The target was a transcriptional regulator of the XRE family from Clostridia, or possibly one domain of it. The site addressed by the binder, a nanobody, lay mostly on helices, with a few loop residues.

Target sequence: MKNKLKEIRKSLNMTGVELAKKVGVSHSLIYMIEGGYRNPSMKLAKKIAKTLGKSLDEIFFDDICHETLLKSNETA

Starting nanobody: QVQLQESGGGLVQAGGSLRLSCAASAASISDYIVGWYRQAPGKERAAAAAAGSGGRTRAADSVKGRFTISRDNAKNTVYLQMNSLKPEDTAVYYCAALEYGYYEWSYWGQGTQVTVSS

Predicted starting complex, target first:
């Protein structure tokens, strides 16, 4: 499972390297966040959202709901 | 540390409505994802609805169209409007909060009982 970070970044014609530079982290960290291997801190999540001109909900909410709402239904 | 306290539960006839409230204290919930869970007798706790800090909401299929989650950040309060209630909605309802970037709910209320009679 992963968030919409990669999808949104690509829709803005921004590479992962460009996003990493703009928010001040490694490209590896951006890659891991996009793939769901690392959770960003709240500070980093807000900075990513601001950089992309998007809300936290647009980037993260649906995936969090999938993990919490649909996963409980899925396993039952 | 956010502290959560539910209220508004009670006994209601099938087809009726209730509005649950969840007062948050000790910290603002404005940057949190908030949600309502419920646990029916003999069942595991299951998610009912969730709301993001920016106004997005989701509801479980079993309550979609009948339950509406909302929040009032100025009052530091979360609501669950429950309409067209059915006996299977009988459960203890819990309020919960989750920081963005996490996938486990960190803060839980003590729960409020909702009983729907046929």
């Amino acid at each position: 499972m992963k968030n919409k970070l990669k999808e949104i970044r690509k829709s803005l014609n921004m590479t992962g390297v460009e996003l990493a530079k703009k928010v001040g982290v490694s490209h590896s960290l951006i890659y891991m966040i996009e793939g769901g291997y690392r959770n960003p801190s709240m500070k980093l999540a807000k900075k990513i959202a601001k950089t992309l001109g998007k809300s936290l909900d647009e980037i993260f909410f649906d995936d969090i709901c999938h993990e919490t709402l649909l996963k409980s239904n899925e396993t039952a | 540390q956010v502290q959560l306290q539910e209220s508004g539960g009670g006994l209601v006839q099938a087809g009726g409505s209730l509005r649950l409230s969840c007062a948050a204290s000790a910290a603002s919930i404005s940057d949190y994802i908030v949600g309502w869970y419920r646990q029916a007798p003999g069942k595991e706790r299951a998610a009912a609805a969730a709301a993001g800090s920016g106004g997005r909401t989701r509801a479980a299929d079993s309550v979609k169209g009948r339950f509406t989650i909302s929040r009032d950040n100025a009052k530091n309060t979360v609501y669950l409007q429950m309409n067209s209630l059915k006996p299977e909605d009988t459960a203890v309802y819990y309020c919960a909060a989750l920081e963005y970037g996490y996938y486990e709910w960190s803060y839980w209320g003590q729960g409020t009982q909702v009983t729907v009679s046929s």

All structures and outcomes were computed predictions, and nothing was measured in a laboratory. Residues are numbered sequentially along each chain, without an antibody numbering scheme. Each round mutated the best nanobody so far, called the incumbent.

Round 1 introduced G52V in CDR2, and the predicted effect was negative. Gly52 had only grazed the target's Asp57 and Phe61, and with valine no reliable binding pose emerged. A branched side chain may have crowded the adjoining loop, whose backbone hydrogen-bonded to Asp57.

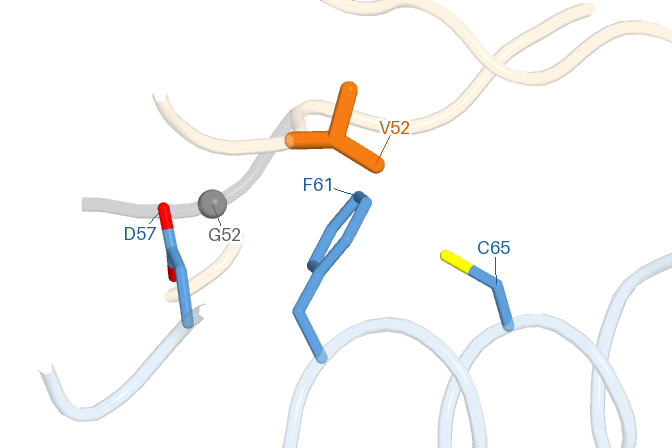
G52V is overlaid on the earlier pose, with the old residue gray, the new one orange, and target Asp57, Phe61 and Cys65 blue. These views use one predicted model apiece and draw its polar contacts as dashes; the text counts only contacts that most of the models share.

Round 2 tried Y102F in CDR3, with a neutral predicted effect. Tyrosine had brushed target Ile64, whereas phenylalanine brushed target Asn39. Other contacts shifted, but the hydroxyl appeared dispensable. The starting design remained the incumbent.

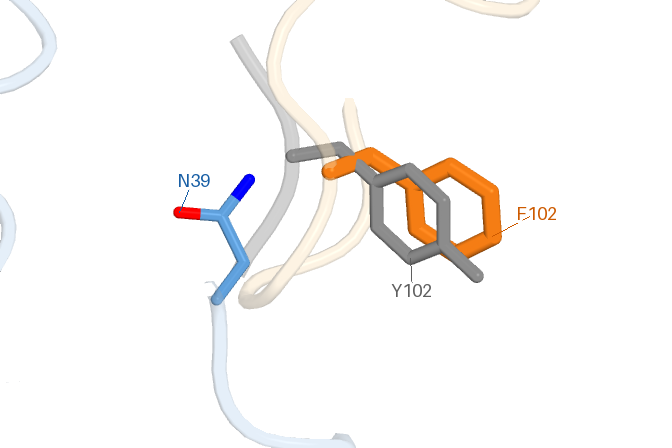
Y102F is shown with target Asn39.

In round 3, S30A in CDR1 performed on a par with the incumbent in silico and was not kept. Neither serine nor alanine made a lasting contact with the target.

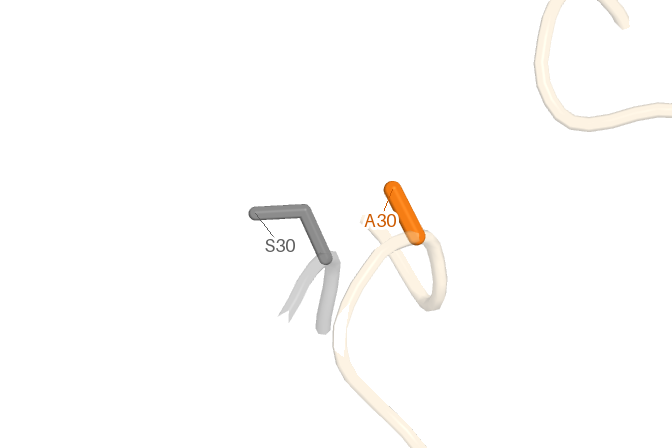
S30A is shown with no target residue close enough to draw.

Round 4 made Y100D in CDR3, which underperformed in silico. Tyr100 had rested against target Met42, Leu56, Phe60 and Ile64 and hydrogen-bonded to Asp57. The variant could not be placed reliably, plausibly because a short, charged side chain suited neither this hydrophobic patch nor its acidic neighbor.

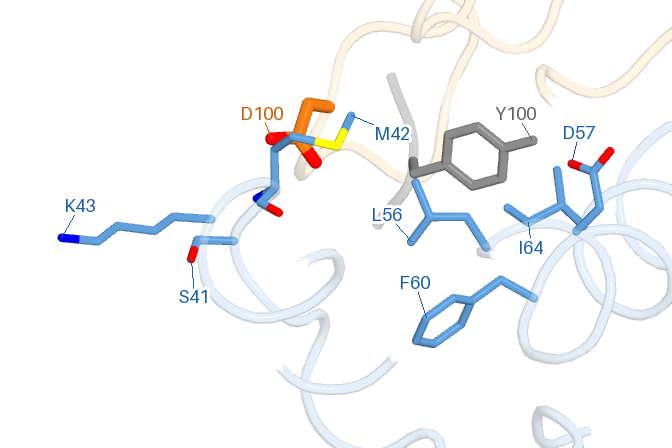
Y100D is overlaid on the earlier pose near target Met42, Leu56, Asp57, Phe60 and Ile64.

For A50L in CDR2, tested in round 5, the predicted effect was strongly positive. Alanine had scarcely reached target Phe61, Cys65 and Leu69, while leucine packed against Phe61, Cys65 and Thr68. The larger nonpolar side chain probably filled a gap, outweighing the lost contact between framework Ala47 and target Leu69. This variant became the incumbent.

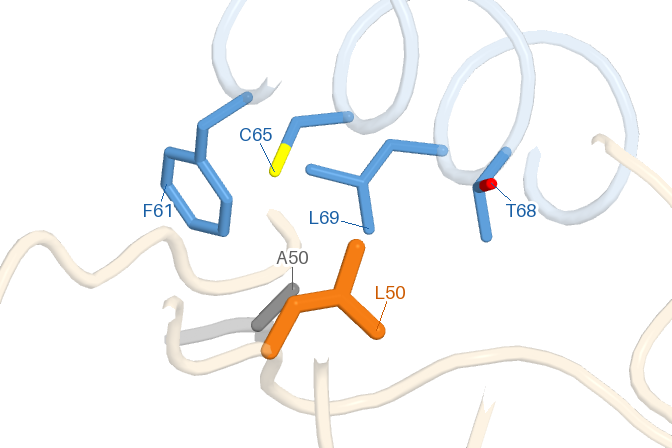
A50L is shown with target Phe61, Cys65, Thr68 and Leu69.

Round 6 tested A59I in CDR2; it underperformed in silico and was dropped. Alanine's faint contact with target Leu69 disappeared, although the binder's Leu50 now reached that residue. These small shifts did not explain the decline.

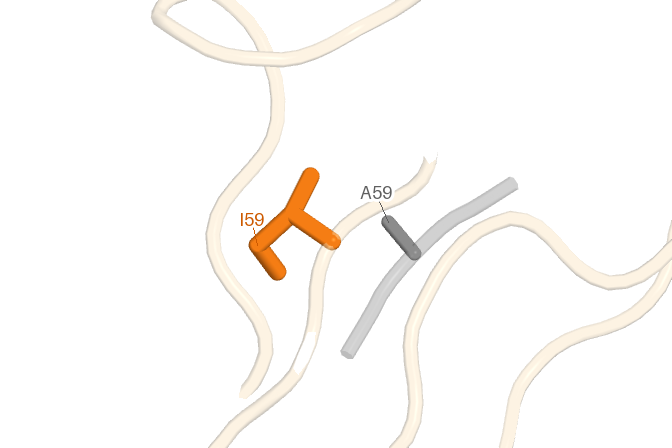
A59I is shown with no target residue in drawing range.

Round 7 brought L98Y in CDR3, which outperformed the incumbent by a wide margin in silico and replaced it. Leucine had only skimmed target Ile64, but the longer aromatic side chain packed against it. The binder's Tyr100 also gained contact with target Ala45, and its Trp105 a hydrogen bond to target Thr68. Some contacts were lost, including Tyr100's hydrogen bond to target Asp57, so the benefit may have involved a resettling of the whole loop.

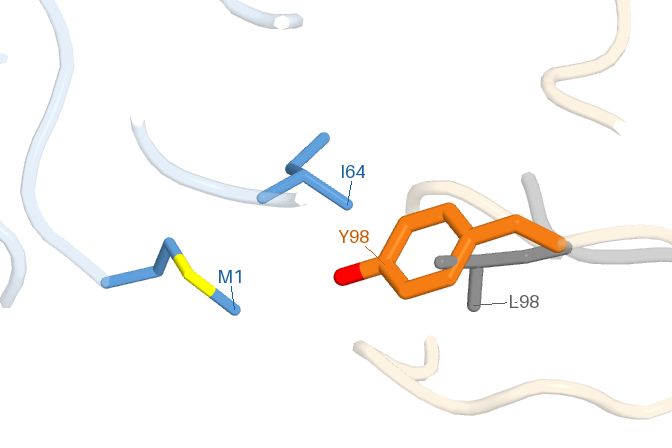
L98Y is shown with target Met1 and Ile64.

Round 8 combined R56F, R58E and A59S in CDR2, and the predicted effect was negative. Both new residues at 56 and 58 still lay against target Phe61, but the arginines' salt bridges to target Asp62 were gone. Position 59 stayed marginal. Losing positive charge beside an acidic surface was a likely cause, though no mutation was isolated.

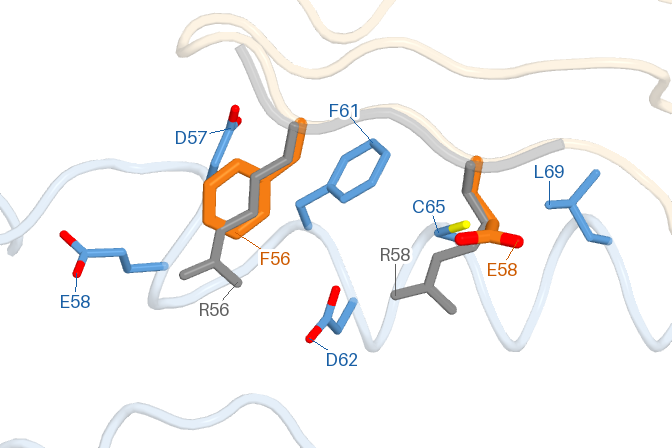
R56F and R58E are shown with target Asp57, Glu58, Phe61, Asp62, Cys65 and Leu69.

In round 9, D31F and Y32D in CDR1 joined Y103I in CDR3, and the variant underperformed severely in silico. Asp31 had formed a salt bridge with target Lys46, Asp31 and Tyr32 had touched target Met42, and Tyr103 had met target Met1 and Asn39. No dependable pose remained, and the damage could not be assigned to one mutation.

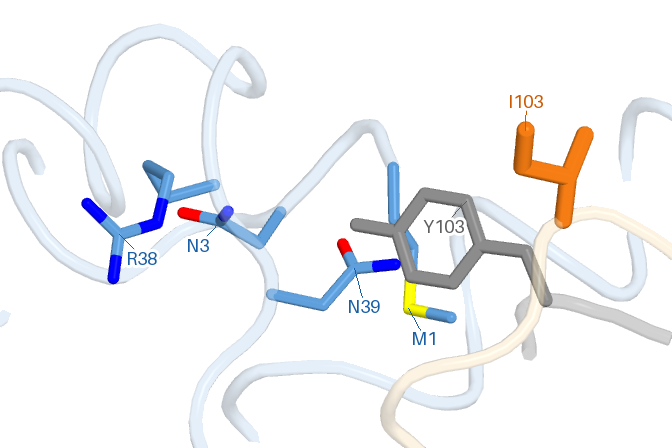
Y103I is shown with target Met1, Asn3, Arg38 and Asn39.

Round 10 applied R58T, Y98F and Y102K, with a strongly negative predicted effect. Thr58 kept its packing but lacked the salt bridge to target Asp62, Phe98 no longer held target Ile64, and Lys102 stayed peripheral. The hydrogen bond from binder Trp105 to target Thr68 also vanished. Much of round 7's rearrangement was thus undone, suggesting a role for the Tyr98 hydroxyl without isolating it.

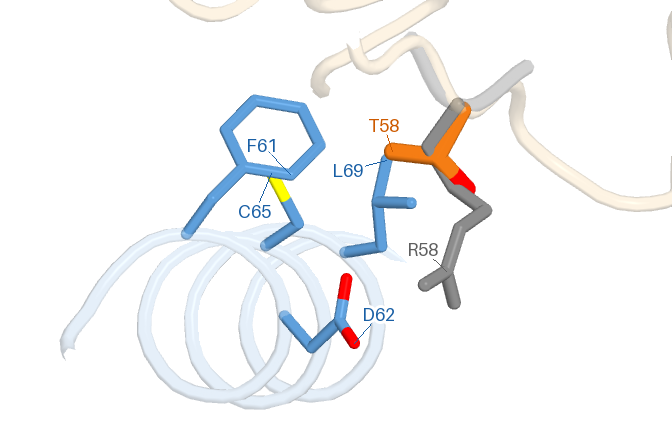
R58T is shown with target Phe61, Asp62, Cys65 and Leu69.

Round 11 tried S30D, and the predicted effect was neutral. Position 30 made no stable target contact with or without the charge, and the incumbent stood.

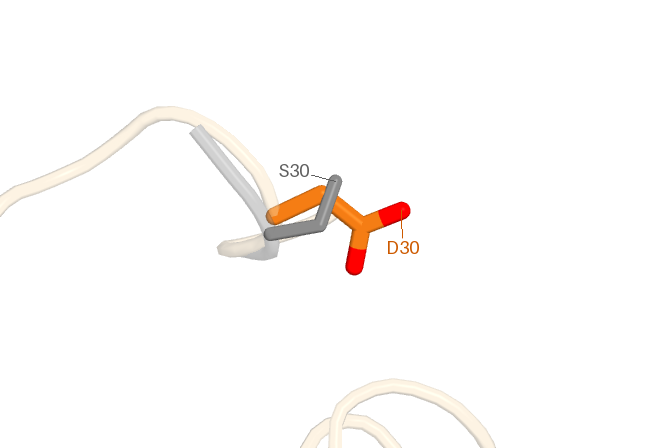
S30D is shown with no target residue near enough to draw.

Y100H, the mutation of round 12, underperformed in silico. Histidine preserved packing against target Met42, Ala45 and Phe60 and added a backbone hydrogen bond with Met42, but it lost Ile64. The smaller, more polar ring seemingly covered the patch less well.

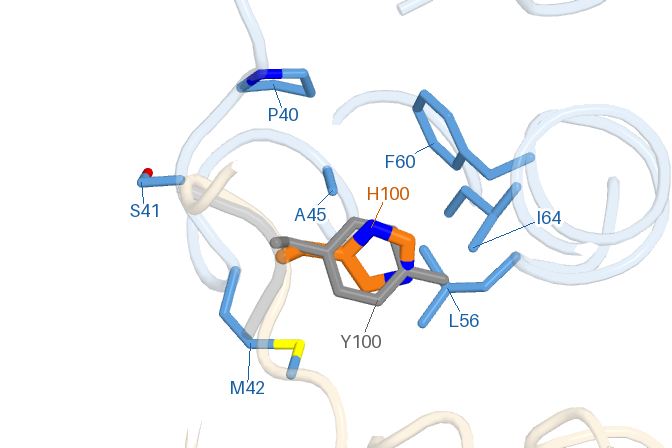
Y100H is shown with target Met42, Ala45, Phe60 and Ile64.

Round 13 made Y100S, for which the predicted effect was strongly negative. Serine had no ring to span target Met42, Ala45, Phe60 and Ile64, and no credible pose was found. Together with aspartate and histidine, it pointed to a need for a large aromatic surface here.

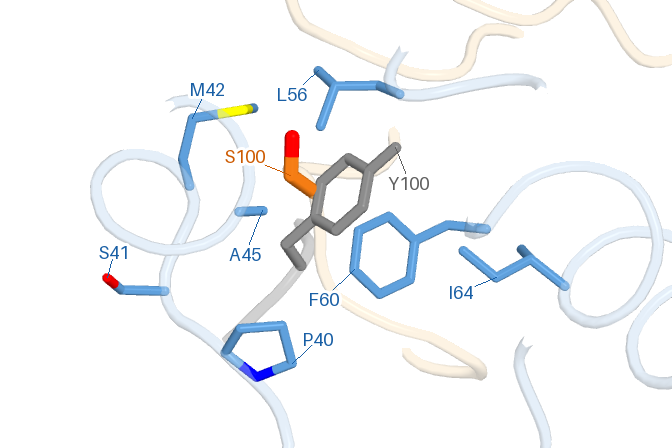
Y100S is overlaid on the earlier pose near target Met42, Ala45, Phe60 and Ile64.

Round 14 combined A59I, Y103N and E104T; the variant outperformed the incumbent in silico and took its place. Asn103 retained tyrosine's contacts with target Met1 and Asn39, neither Ile59 nor Thr104 engaged the target steadily, and binder Leu50 lost target Phe61. The contacts offered no clear reason for the gain. Since A59I alone had hurt an earlier incumbent, its retention was no evidence that it helped.

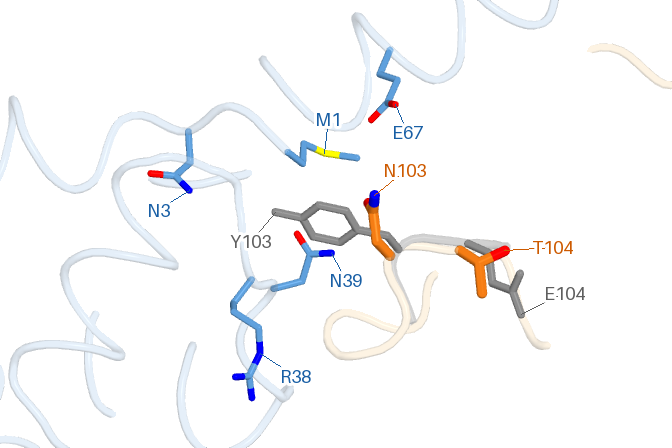
Y103N and E104T are shown with target Met1, Asn3, Arg38, Asn39 and Glu67.

In round 15, I33G in CDR1 underperformed by a wide margin in silico. Isoleucine had packed against target Phe61 and Ile64, whereas glycine hardly reached Ile64. The pose shifted, and despite new CDR3 contacts, binder Arg56 lost its salt bridge to target Asp62 and binder Gly101 its backbone hydrogen bond to target Pro40. Ile33 therefore seemed to help seat the whole nanobody.

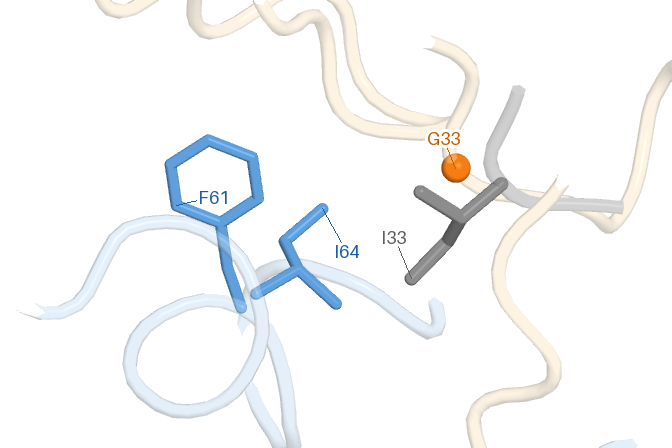
I33G is shown with target Phe61 and Ile64.

Round 16 introduced G52E, with a strongly negative predicted effect. Glycine's light contact with target Asp57 and Phe61 gave way to an uncertain pose. As with valine, lack of room was a likely cause, perhaps compounded by repulsion from Asp57.

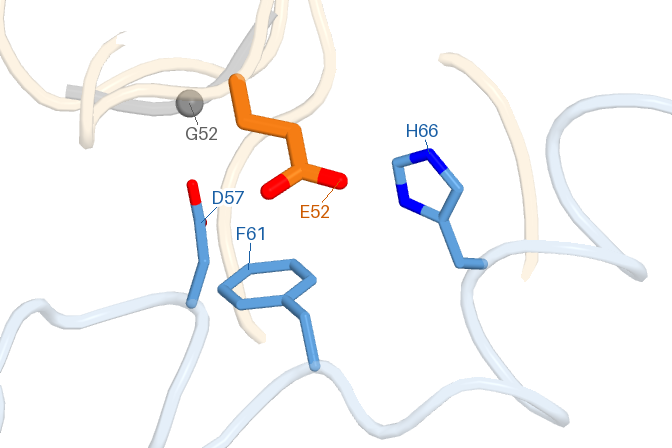
G52E is overlaid on the earlier pose near target Asp57, Phe61 and His66.

Round 17 repeated S30D on the newer incumbent, and the two performed about equally in silico. The position again had no persistent target partner, and serine stayed.

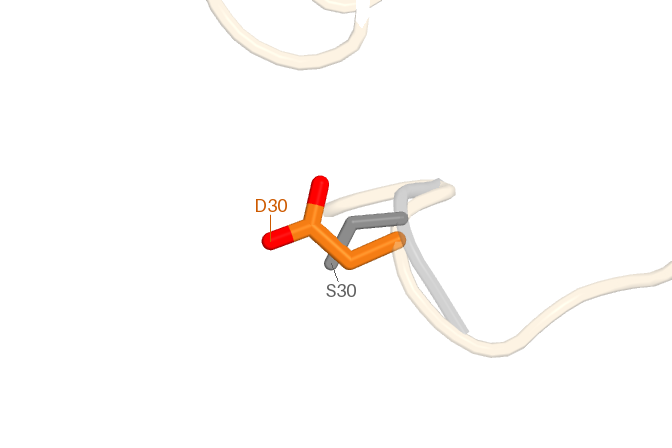
S30D is shown with no target residue within drawing distance.

Round 18 brought together Y32E, L50G and Y100R, and the variant underperformed heavily in silico. Tyr32 had covered target Met42, Leu50 had lain along target Cys65, Thr68 and Leu69, and Tyr100 had occupied the hydrophobic patch. No reliable pose survived, probably because three packing residues became charged or lost their side chain at once, though their separate effects were unknown.

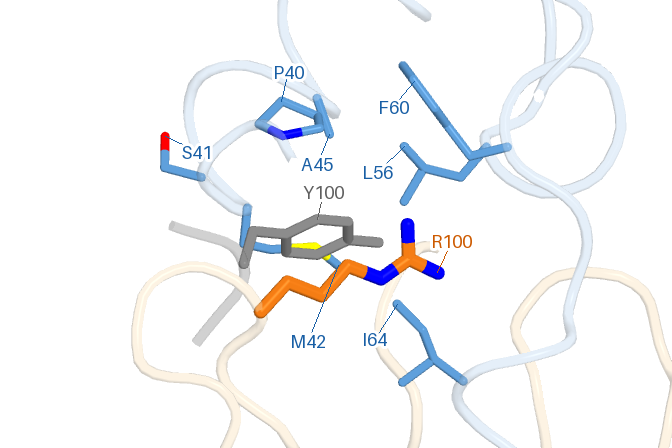
Y100R is overlaid on the earlier pose near target Met42, Ala45, Phe60 and Ile64.

The best design was the incumbent from round 14, carrying A50L, A59I, L98Y, Y103N and E104T. It far outperformed the starting nanobody in silico, and its interface was predicted with confidence.

Final nanobody: QVQLQESGGGLVQAGGSLRLSCAASAASISDYIVGWYRQAPGKERAAAALAGSGGRTRIADSVKGRFTISRDNAKNTVYLQMNSLKPEDTAVYYCAAYEYGYNTWSYWGQGTQVTVSS

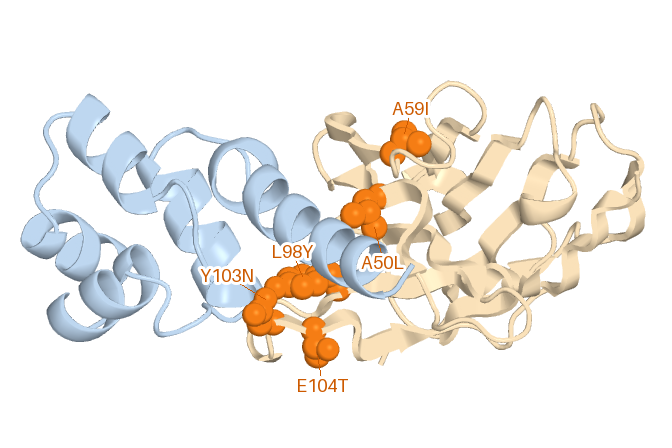
The final complex is shown with the target pale blue, the binder pale orange, and side chains that differ from the start as orange spheres.

Overall, the predictions favored a binder that covered the target's hydrophobic helical surface with large side chains. The clearest gains came from leucine at binder position 50, against target Cys65, Thr68 and Leu69, and tyrosine at 98, against target Ile64. They complemented the binder's Ile33, on target Phe61 and Ile64, and its Tyr100, on target Met42, Ala45, Phe60 and Ile64.

Around this core, the favored design kept glycine at 52, beside the CDR2 backbone that hydrogen-bonded to target Asp57, and Trp105 against target Thr68. It also paired binder Arg56 with target Asp62 and binder Asp31 with target Lys46, although those charges were tested only in combinations. Binder positions 30 and 102 tolerated the single mutations tried without benefiting. The predictions argued against adding bulk at 52, removing the side chain at 33, placing a smaller or charged residue at 100 and, less certainly, stripping the arginines from CDR2.